A methionine set between a serine and a proline marks one loop of the target, a CheW-like domain-containing protein from Nitrospirota. The binder is a helical miniprotein of 92 residues. All structures and binding outcomes here are a model's predictions, and none has been measured in an assay.

Target sequence: MSDVPTIPSQPAASPQAPGTPGVSRPSGTSADGPLRMCVLTLGGELFAIDLRHVGEVFEVESVTAVPSMPSYLTGVTNLRGTVITLVDLRGSLGLPAGQTSLPFAVVIRYGPRQIGVLVDHVPEIHTVAREQLLPAMQAGPVGARPCVSAVLRVDQRLGGVLEVPQVFAQVDGGSAAFPVM

Starting binder: SKERREFARAFLSKMDPKEREQFKNLIRLLLNQYRKAKRSGDEELFRQAIEIMRNIMRIIMRPFGLDPEEYREFFDEGDMEEFMEYFEEFLQ

Substitutions are always in the binder. Each variant is compared with the parent, the best design up to that point. The first parent is the starting binder, which the model cannot place on the target with confidence.

Changing isoleucine 56 to histidine in helix 3, along with proline 63 to alanine in the following loop, is predicted to be neutral. The pose stays uncertain, so there are no reliable contacts to compare, and the parent is kept.

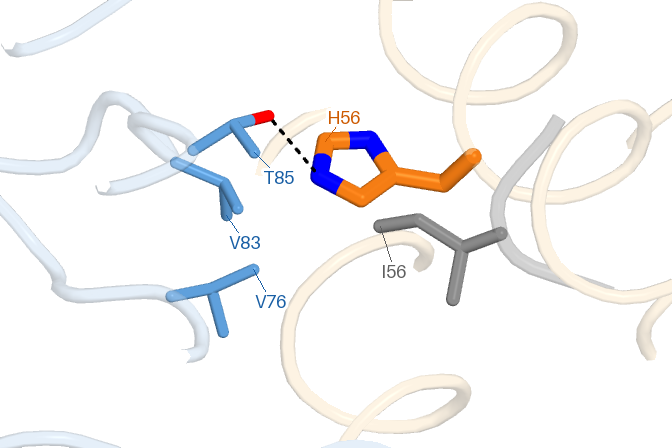
Isoleucine 56 to histidine near target Val76, Val83 and Thr85, with the old side chain gray, the new one orange and target residues blue. Here and below, any dashes link polar atoms that lie close in one sampled model; the discussion ignores those that don't recur across predictions.

A helix 2 variant with leucine 26 to isoleucine, leucine 29 to lysine and glutamine 33 to methionine underperforms in silico. Neither it nor the parent has a dependable pose, so contacts cannot explain the drop. It is discarded.

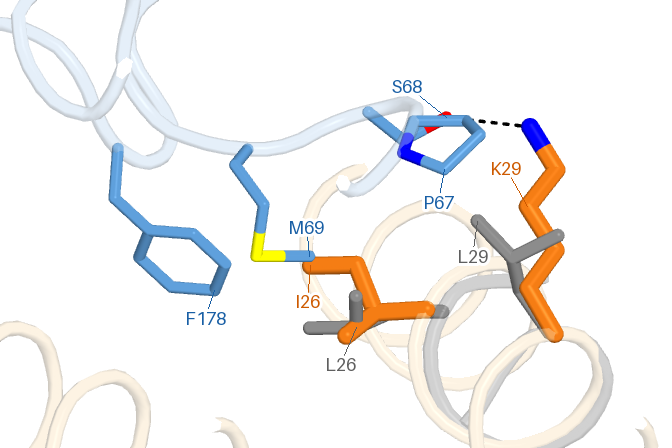
Leucine 29 to lysine and leucine 26 to isoleucine, with the old binder laid onto the new pose, beside target Pro67, Ser68, Met69 and Phe178.

Glutamine 33 to phenylalanine, isoleucine 59 to leucine and proline 63 to isoleucine together leave predicted binding about the same. The added hydrophobic surface does not settle the binder into place, and the starting design remains the parent.

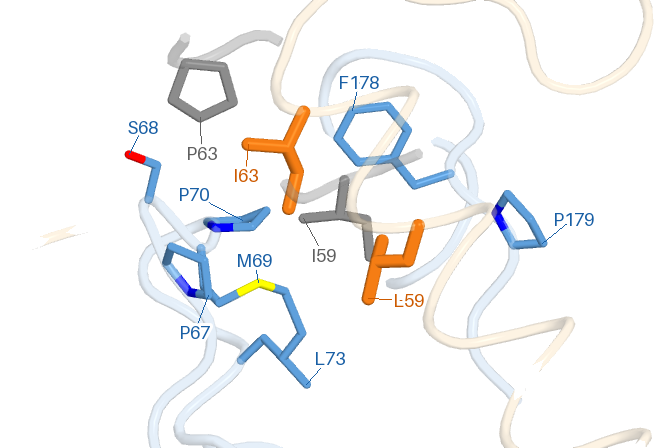
Isoleucine 59 to leucine and proline 63 to isoleucine near target Met69, Pro70, Leu73 and Phe178.

Isoleucine 59 to phenylalanine, alone in helix 3, is predicted to boost binding. The binder now takes a confident pose, with the ring against target Met69, Leu73 and Ala176. These nonpolar loop residues plausibly offer a place to bury it. This variant becomes the parent.

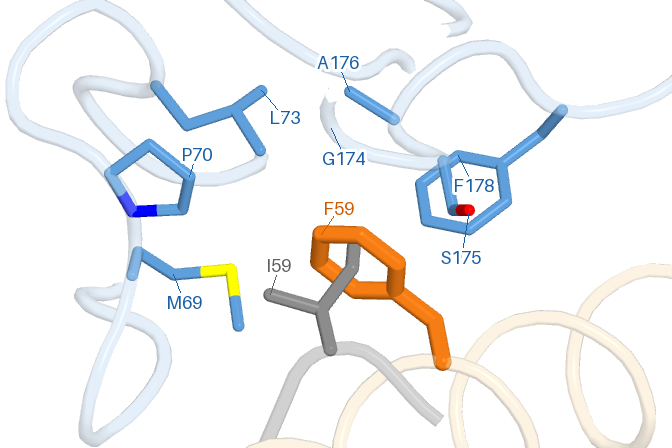
Isoleucine 59 to phenylalanine among target Met69, Leu73, Ala176 and Phe178.

With leucine 26 to isoleucine, leucine 30 to arginine, glutamine 48 to alanine and phenylalanine 59 to serine, the modelled interaction gets much weaker. The pose dissolves, and with it the contacts of binder Leu26 with target Val66, binder Leu30 with target Val83, and the ring at 59. A charge at 30 and a small polar group at 59 both seem ill suited to such nonpolar partners, but their effects cannot be separated. The parent stays.

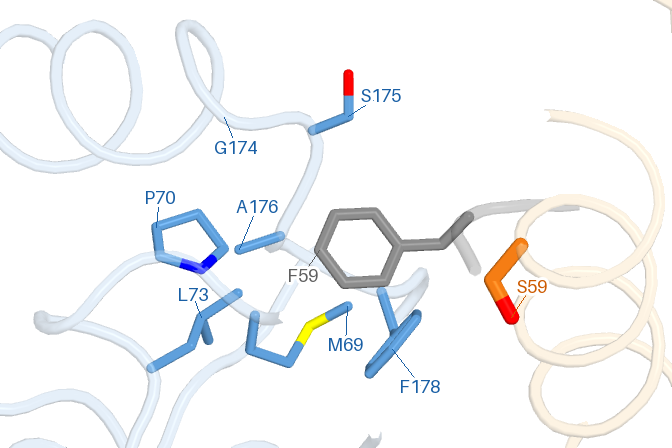
Phenylalanine 59 to serine, laid onto the parent's pose, with target Met69, Leu73 and Ala176.

Phenylalanine 59 to threonine is predicted to be neutral. Threonine still touches target Met69 and trades Leu73 and Ala176 for Phe178. A ring is therefore not essential here, and since isoleucine did less well, hydrophobicity alone cannot explain this position either. Phenylalanine is retained.

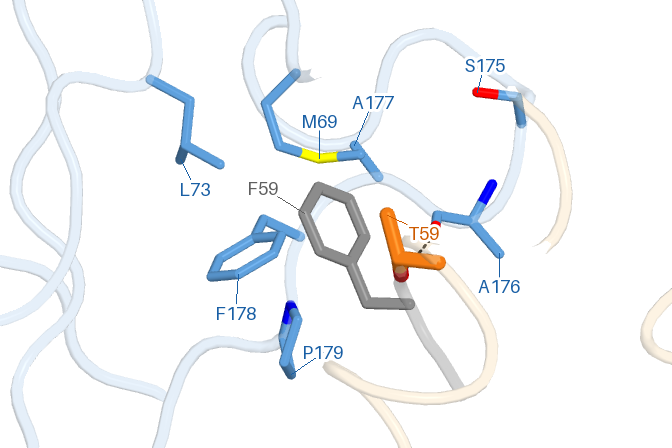
Phenylalanine 59 to threonine beside target Met69, Leu73 and Phe178.

The helix 2 pair of leucine 29 to valine and glutamine 33 to tyrosine is predicted to be strongly deleterious. In the parent, binder Leu29 rests on target Val83, while binder Gln33 lies along target Gly81, Thr82 and Val83 and hydrogen-bonds to the Gly81 backbone. Valine may be too short, or tyrosine unable to replace the amide's bond. The variant has no reliable pose and is dropped.

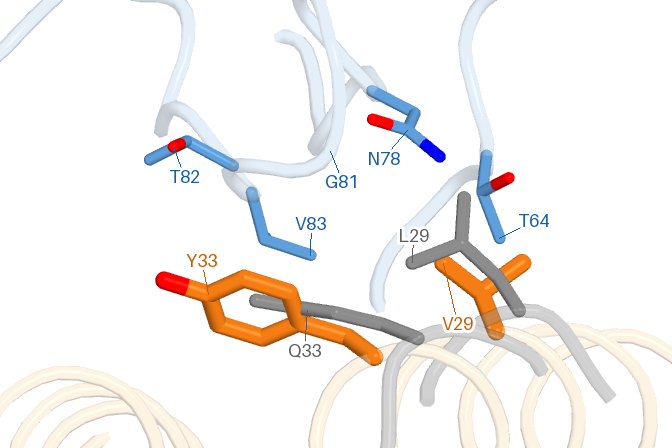
Glutamine 33 to tyrosine and leucine 29 to valine near target Asn78, Gly81, Thr82 and Val83.

A variant carrying glutamine 22 to asparagine, isoleucine 56 to proline and phenylalanine 59 to methionine is predicted to bind far more weakly. The model can no longer place it, whereas the parent's Gln22 meets target Ala65 and Pro67 and its Ile56 grazes target Val83. Proline inside helix 3 is a likely culprit because it interrupts backbone hydrogen bonding, though it is not tested alone. Nothing is carried forward.

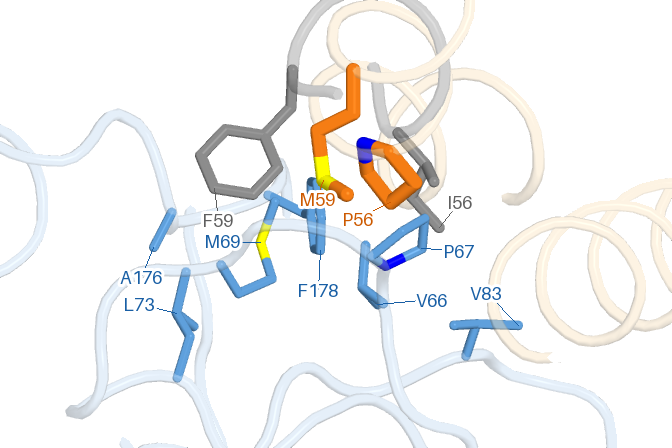
Phenylalanine 59 to methionine and isoleucine 56 to proline, laid onto the parent's pose, near target Val66, Met69, Leu73 and Val83.

Putting glutamate 51 to tryptophan, isoleucine 56 to phenylalanine and phenylalanine 59 to tyrosine into helix 3 yields a variant that outperforms the parent in silico. Where glutamate made no lasting contact, Trp51 lies against target Arg113, Ile115 and Phe168. Phe56 reaches target Val66, Met69 and Val76. Tyr59 sits on target Met69, Pro70 and Leu73 and hydrogen-bonds to target Tyr72 and the Val171 backbone.

The pose shifts too, taking binder Leu29 from target Val83 to Thr64 and bringing binder Leu45 onto target Thr82. Broader burial of nonpolar surface probably helps, although no single ring can take the credit. All three enter the parent.

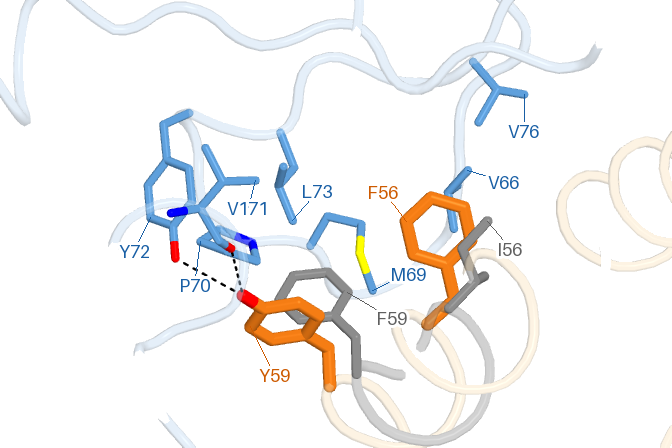
Phenylalanine 59 to tyrosine and isoleucine 56 to phenylalanine, with the old binder laid onto the new pose, among target Val66, Met69, Tyr72, Leu73 and Val76.

Phenylalanine 56 to arginine, paired with arginine 72 to leucine in helix 4, is predicted to diminish binding sharply. The parent's Arg72 touches target Pro179, but the likelier cause is a charge replacing the ring among target Val66, Met69 and Val76. No confident pose survives, and the pair is rejected.

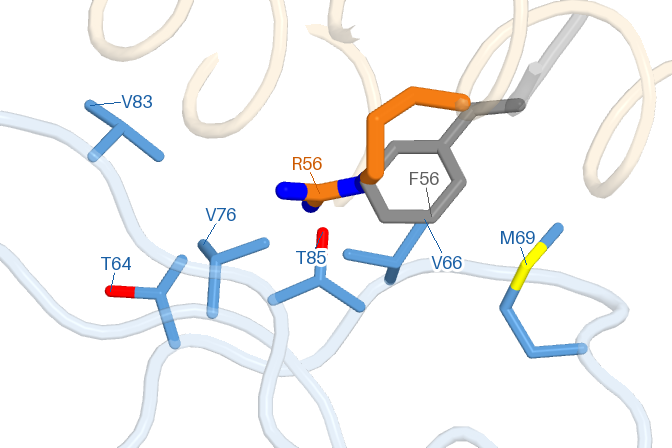
Phenylalanine 56 to arginine, laid onto the parent's pose, facing target Val66, Met69 and Val76.

Combining glutamine 22 to phenylalanine, leucine 26 to isoleucine, lysine 36 to tyrosine and tyrosine 59 to asparagine makes the modelled interaction far weaker. The helix 2 substitutions alter residues that face target Ala65, Val66, Pro67, Val76 and, marginally, Gly81, and asparagine would cover less of target Met69 and Leu73 than tyrosine does. The pose becomes uncertain, so the cause is unresolved and the parent stands.

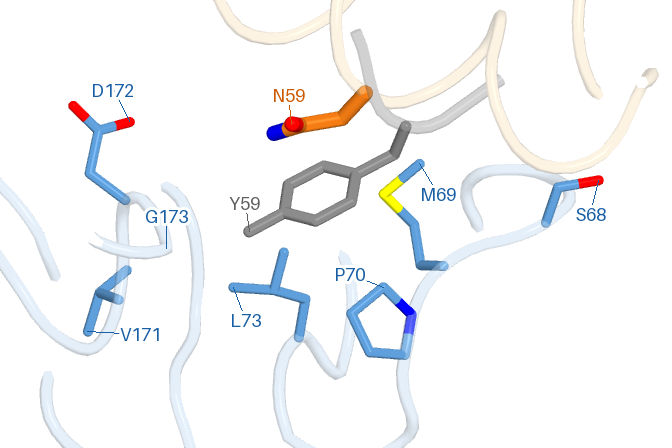
Tyrosine 59 to asparagine, laid onto the parent's pose, with target Met69, Pro70, Leu73 and Val171.

Arginine 58 to isoleucine with isoleucine 60 to glutamine, both in helix 3, underperforms in silico. Arg58 makes a salt bridge and a backbone hydrogen bond with target Asp172, whereas isoleucine keeps only the contact with target Phe178. Gln60 gives up packing on target Met69 for a hydrogen bond to the target Pro67 backbone. That new bond apparently does not repay the losses, and neither substitution is kept.

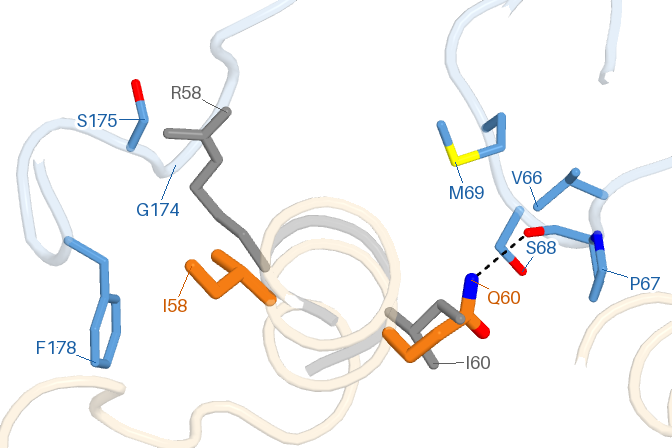
Arginine 58 to isoleucine and isoleucine 60 to glutamine near target Pro67, Met69 and Phe178.

The variant with glutamine 22 to glutamate, arginine 72 to lysine, aspartate 76 to arginine and glutamate 81 to leucine is predicted to bind more tightly. Glu22 meets target Ala65 and Pro67 just as glutamine did, and the other three make no steady target contact. Binder Lys36 gains a hydrogen bond to the target Arg80 backbone, while binder Arg47 leaves target Pro112. The contacts do not clearly explain the gain, and all four pass into the parent.

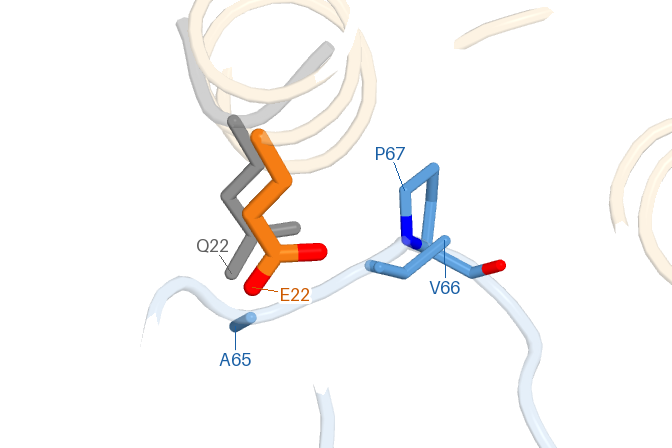
Glutamine 22 to glutamate beside target Ala65, Val66 and Pro67.

Tyrosine 59 to phenylalanine, together with phenylalanine 64 to histidine in the loop after helix 3, is predicted to be beneficial. The ring at 59 stays on target Pro70 and Leu73 but loses its Met69 contact and its hydrogen bond to target Tyr72, so the hydroxyl seems dispensable. Position 64 does not engage the target before or after, while binder Ile60 picks up target Pro67. Both substitutions are adopted, with the credit undivided.

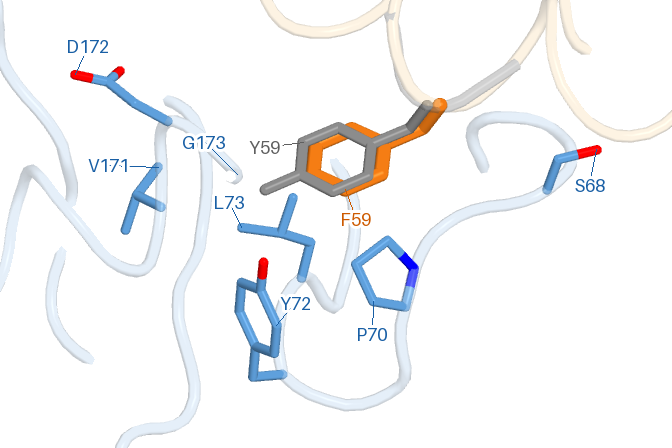
Tyrosine 59 to phenylalanine near target Pro70, Tyr72, Leu73 and Val171.

With leucine 26 to valine in helix 2 and asparagine 55 to leucine in helix 3, the modelled interaction gets stronger. Val26 keeps target Val66 but no longer reaches Val76. Leu55 packs against target Val171, whose backbone the asparagine hydrogen-bonded, and binder Ile60 regains target Met69. Nonpolar packing may suit this spot better than a hydrogen bond that competes with water. The pair forms the new parent.

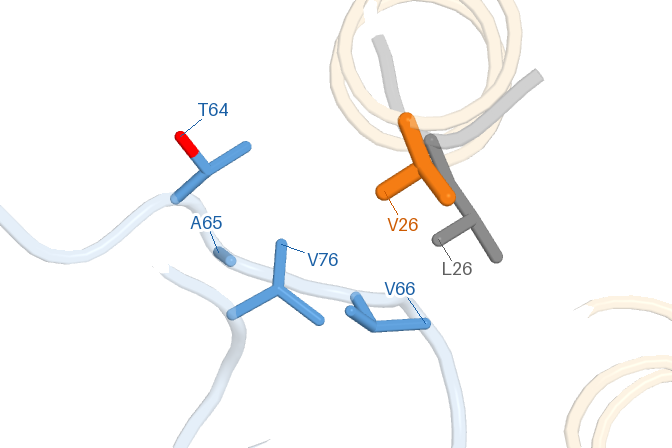
Leucine 26 to valine beside target Thr64, Ala65, Val66 and Val76.

Lysine 2 to arginine, proline 63 to alanine and phenylalanine 90 to glutamate make no real difference to predicted binding. Positions 2 and 90, in the outer helices, have no steady target contact, and either residue at 63 only brushes target Ser68. The parent is unchanged.

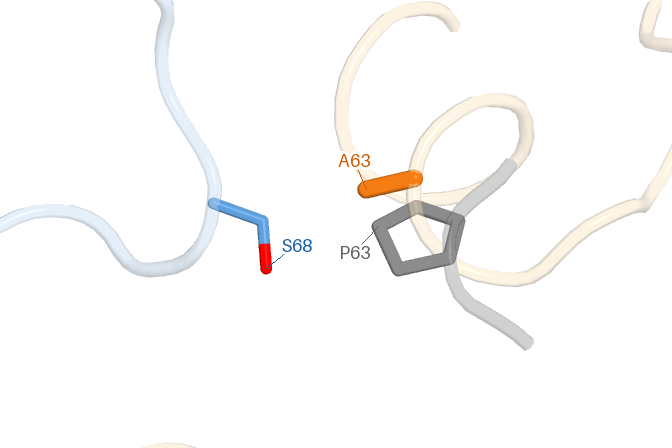
Proline 63 to alanine next to target Ser68.

Phenylalanine 23 to isoleucine, leucine 29 to valine, lysine 36 to leucine and arginine 54 to proline are together predicted to diminish binding greatly. The pose is lost, including binder Phe23 on target Pro67, binder Leu29 on target Thr64 and Asn78, and the bond from binder Lys36 to the target Arg80 backbone. Binder Arg54 hardly reaches target Val180, but proline there may distort helix 3. The variant is discarded.

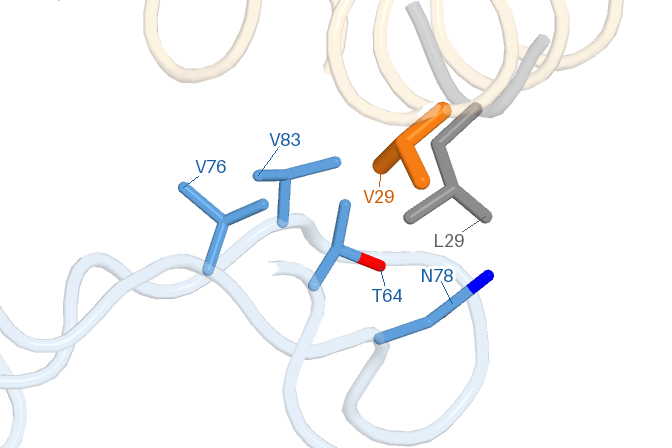
Leucine 29 to valine near target Thr64, Val76, Asn78 and Val83.

The best design overall is the parent formed by leucine 26 to valine and asparagine 55 to leucine. It has a confident modelled interface and far outperforms the starting binder in silico.

Final binder: SKERREFARAFLSKMDPKEREEFKNVIRLLLNQYRKAKRSGDEELFRQAIWIMRLFMRFIMRPHGLDPEEYKEFFREGDMLEFMEYFEEFLQ

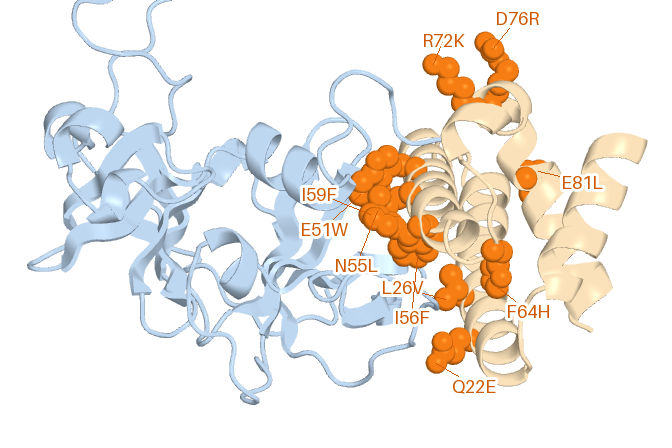
The whole final complex, with the target pale blue, the binder pale orange and side chains that differ from the start as orange spheres.

For this target, the predictions favor a broad nonpolar face on binder helix 3. Phe56, Phe59 and Ile60 surround target Met69 and cover nearby Val66, Pro67, Pro70, Leu73 and Val76, with Leu55 on target Val171 and Trp51 against target Arg113, Ile115 and Phe168. Helix 2 adds nonpolar side chains at 23, 26, 29 and 30, along target Pro67, Val66, Thr64 and Val83. Around these, the favored design has long polar side chains: binder Gln33, Lys36 and Arg58 bond to the backbone of target Val83, Arg80 and Asp172 respectively, and binder Gln48 bonds to target Gln114.

The predictions disfavor variants with proline inside helix 3, arginine at 30 or 56, valine at 29, isoleucine at 26, or the joint loss of Arg58 and Ile60. Each of these appears only in combination with other changes or with each other, so they are cautions rather than isolated effects.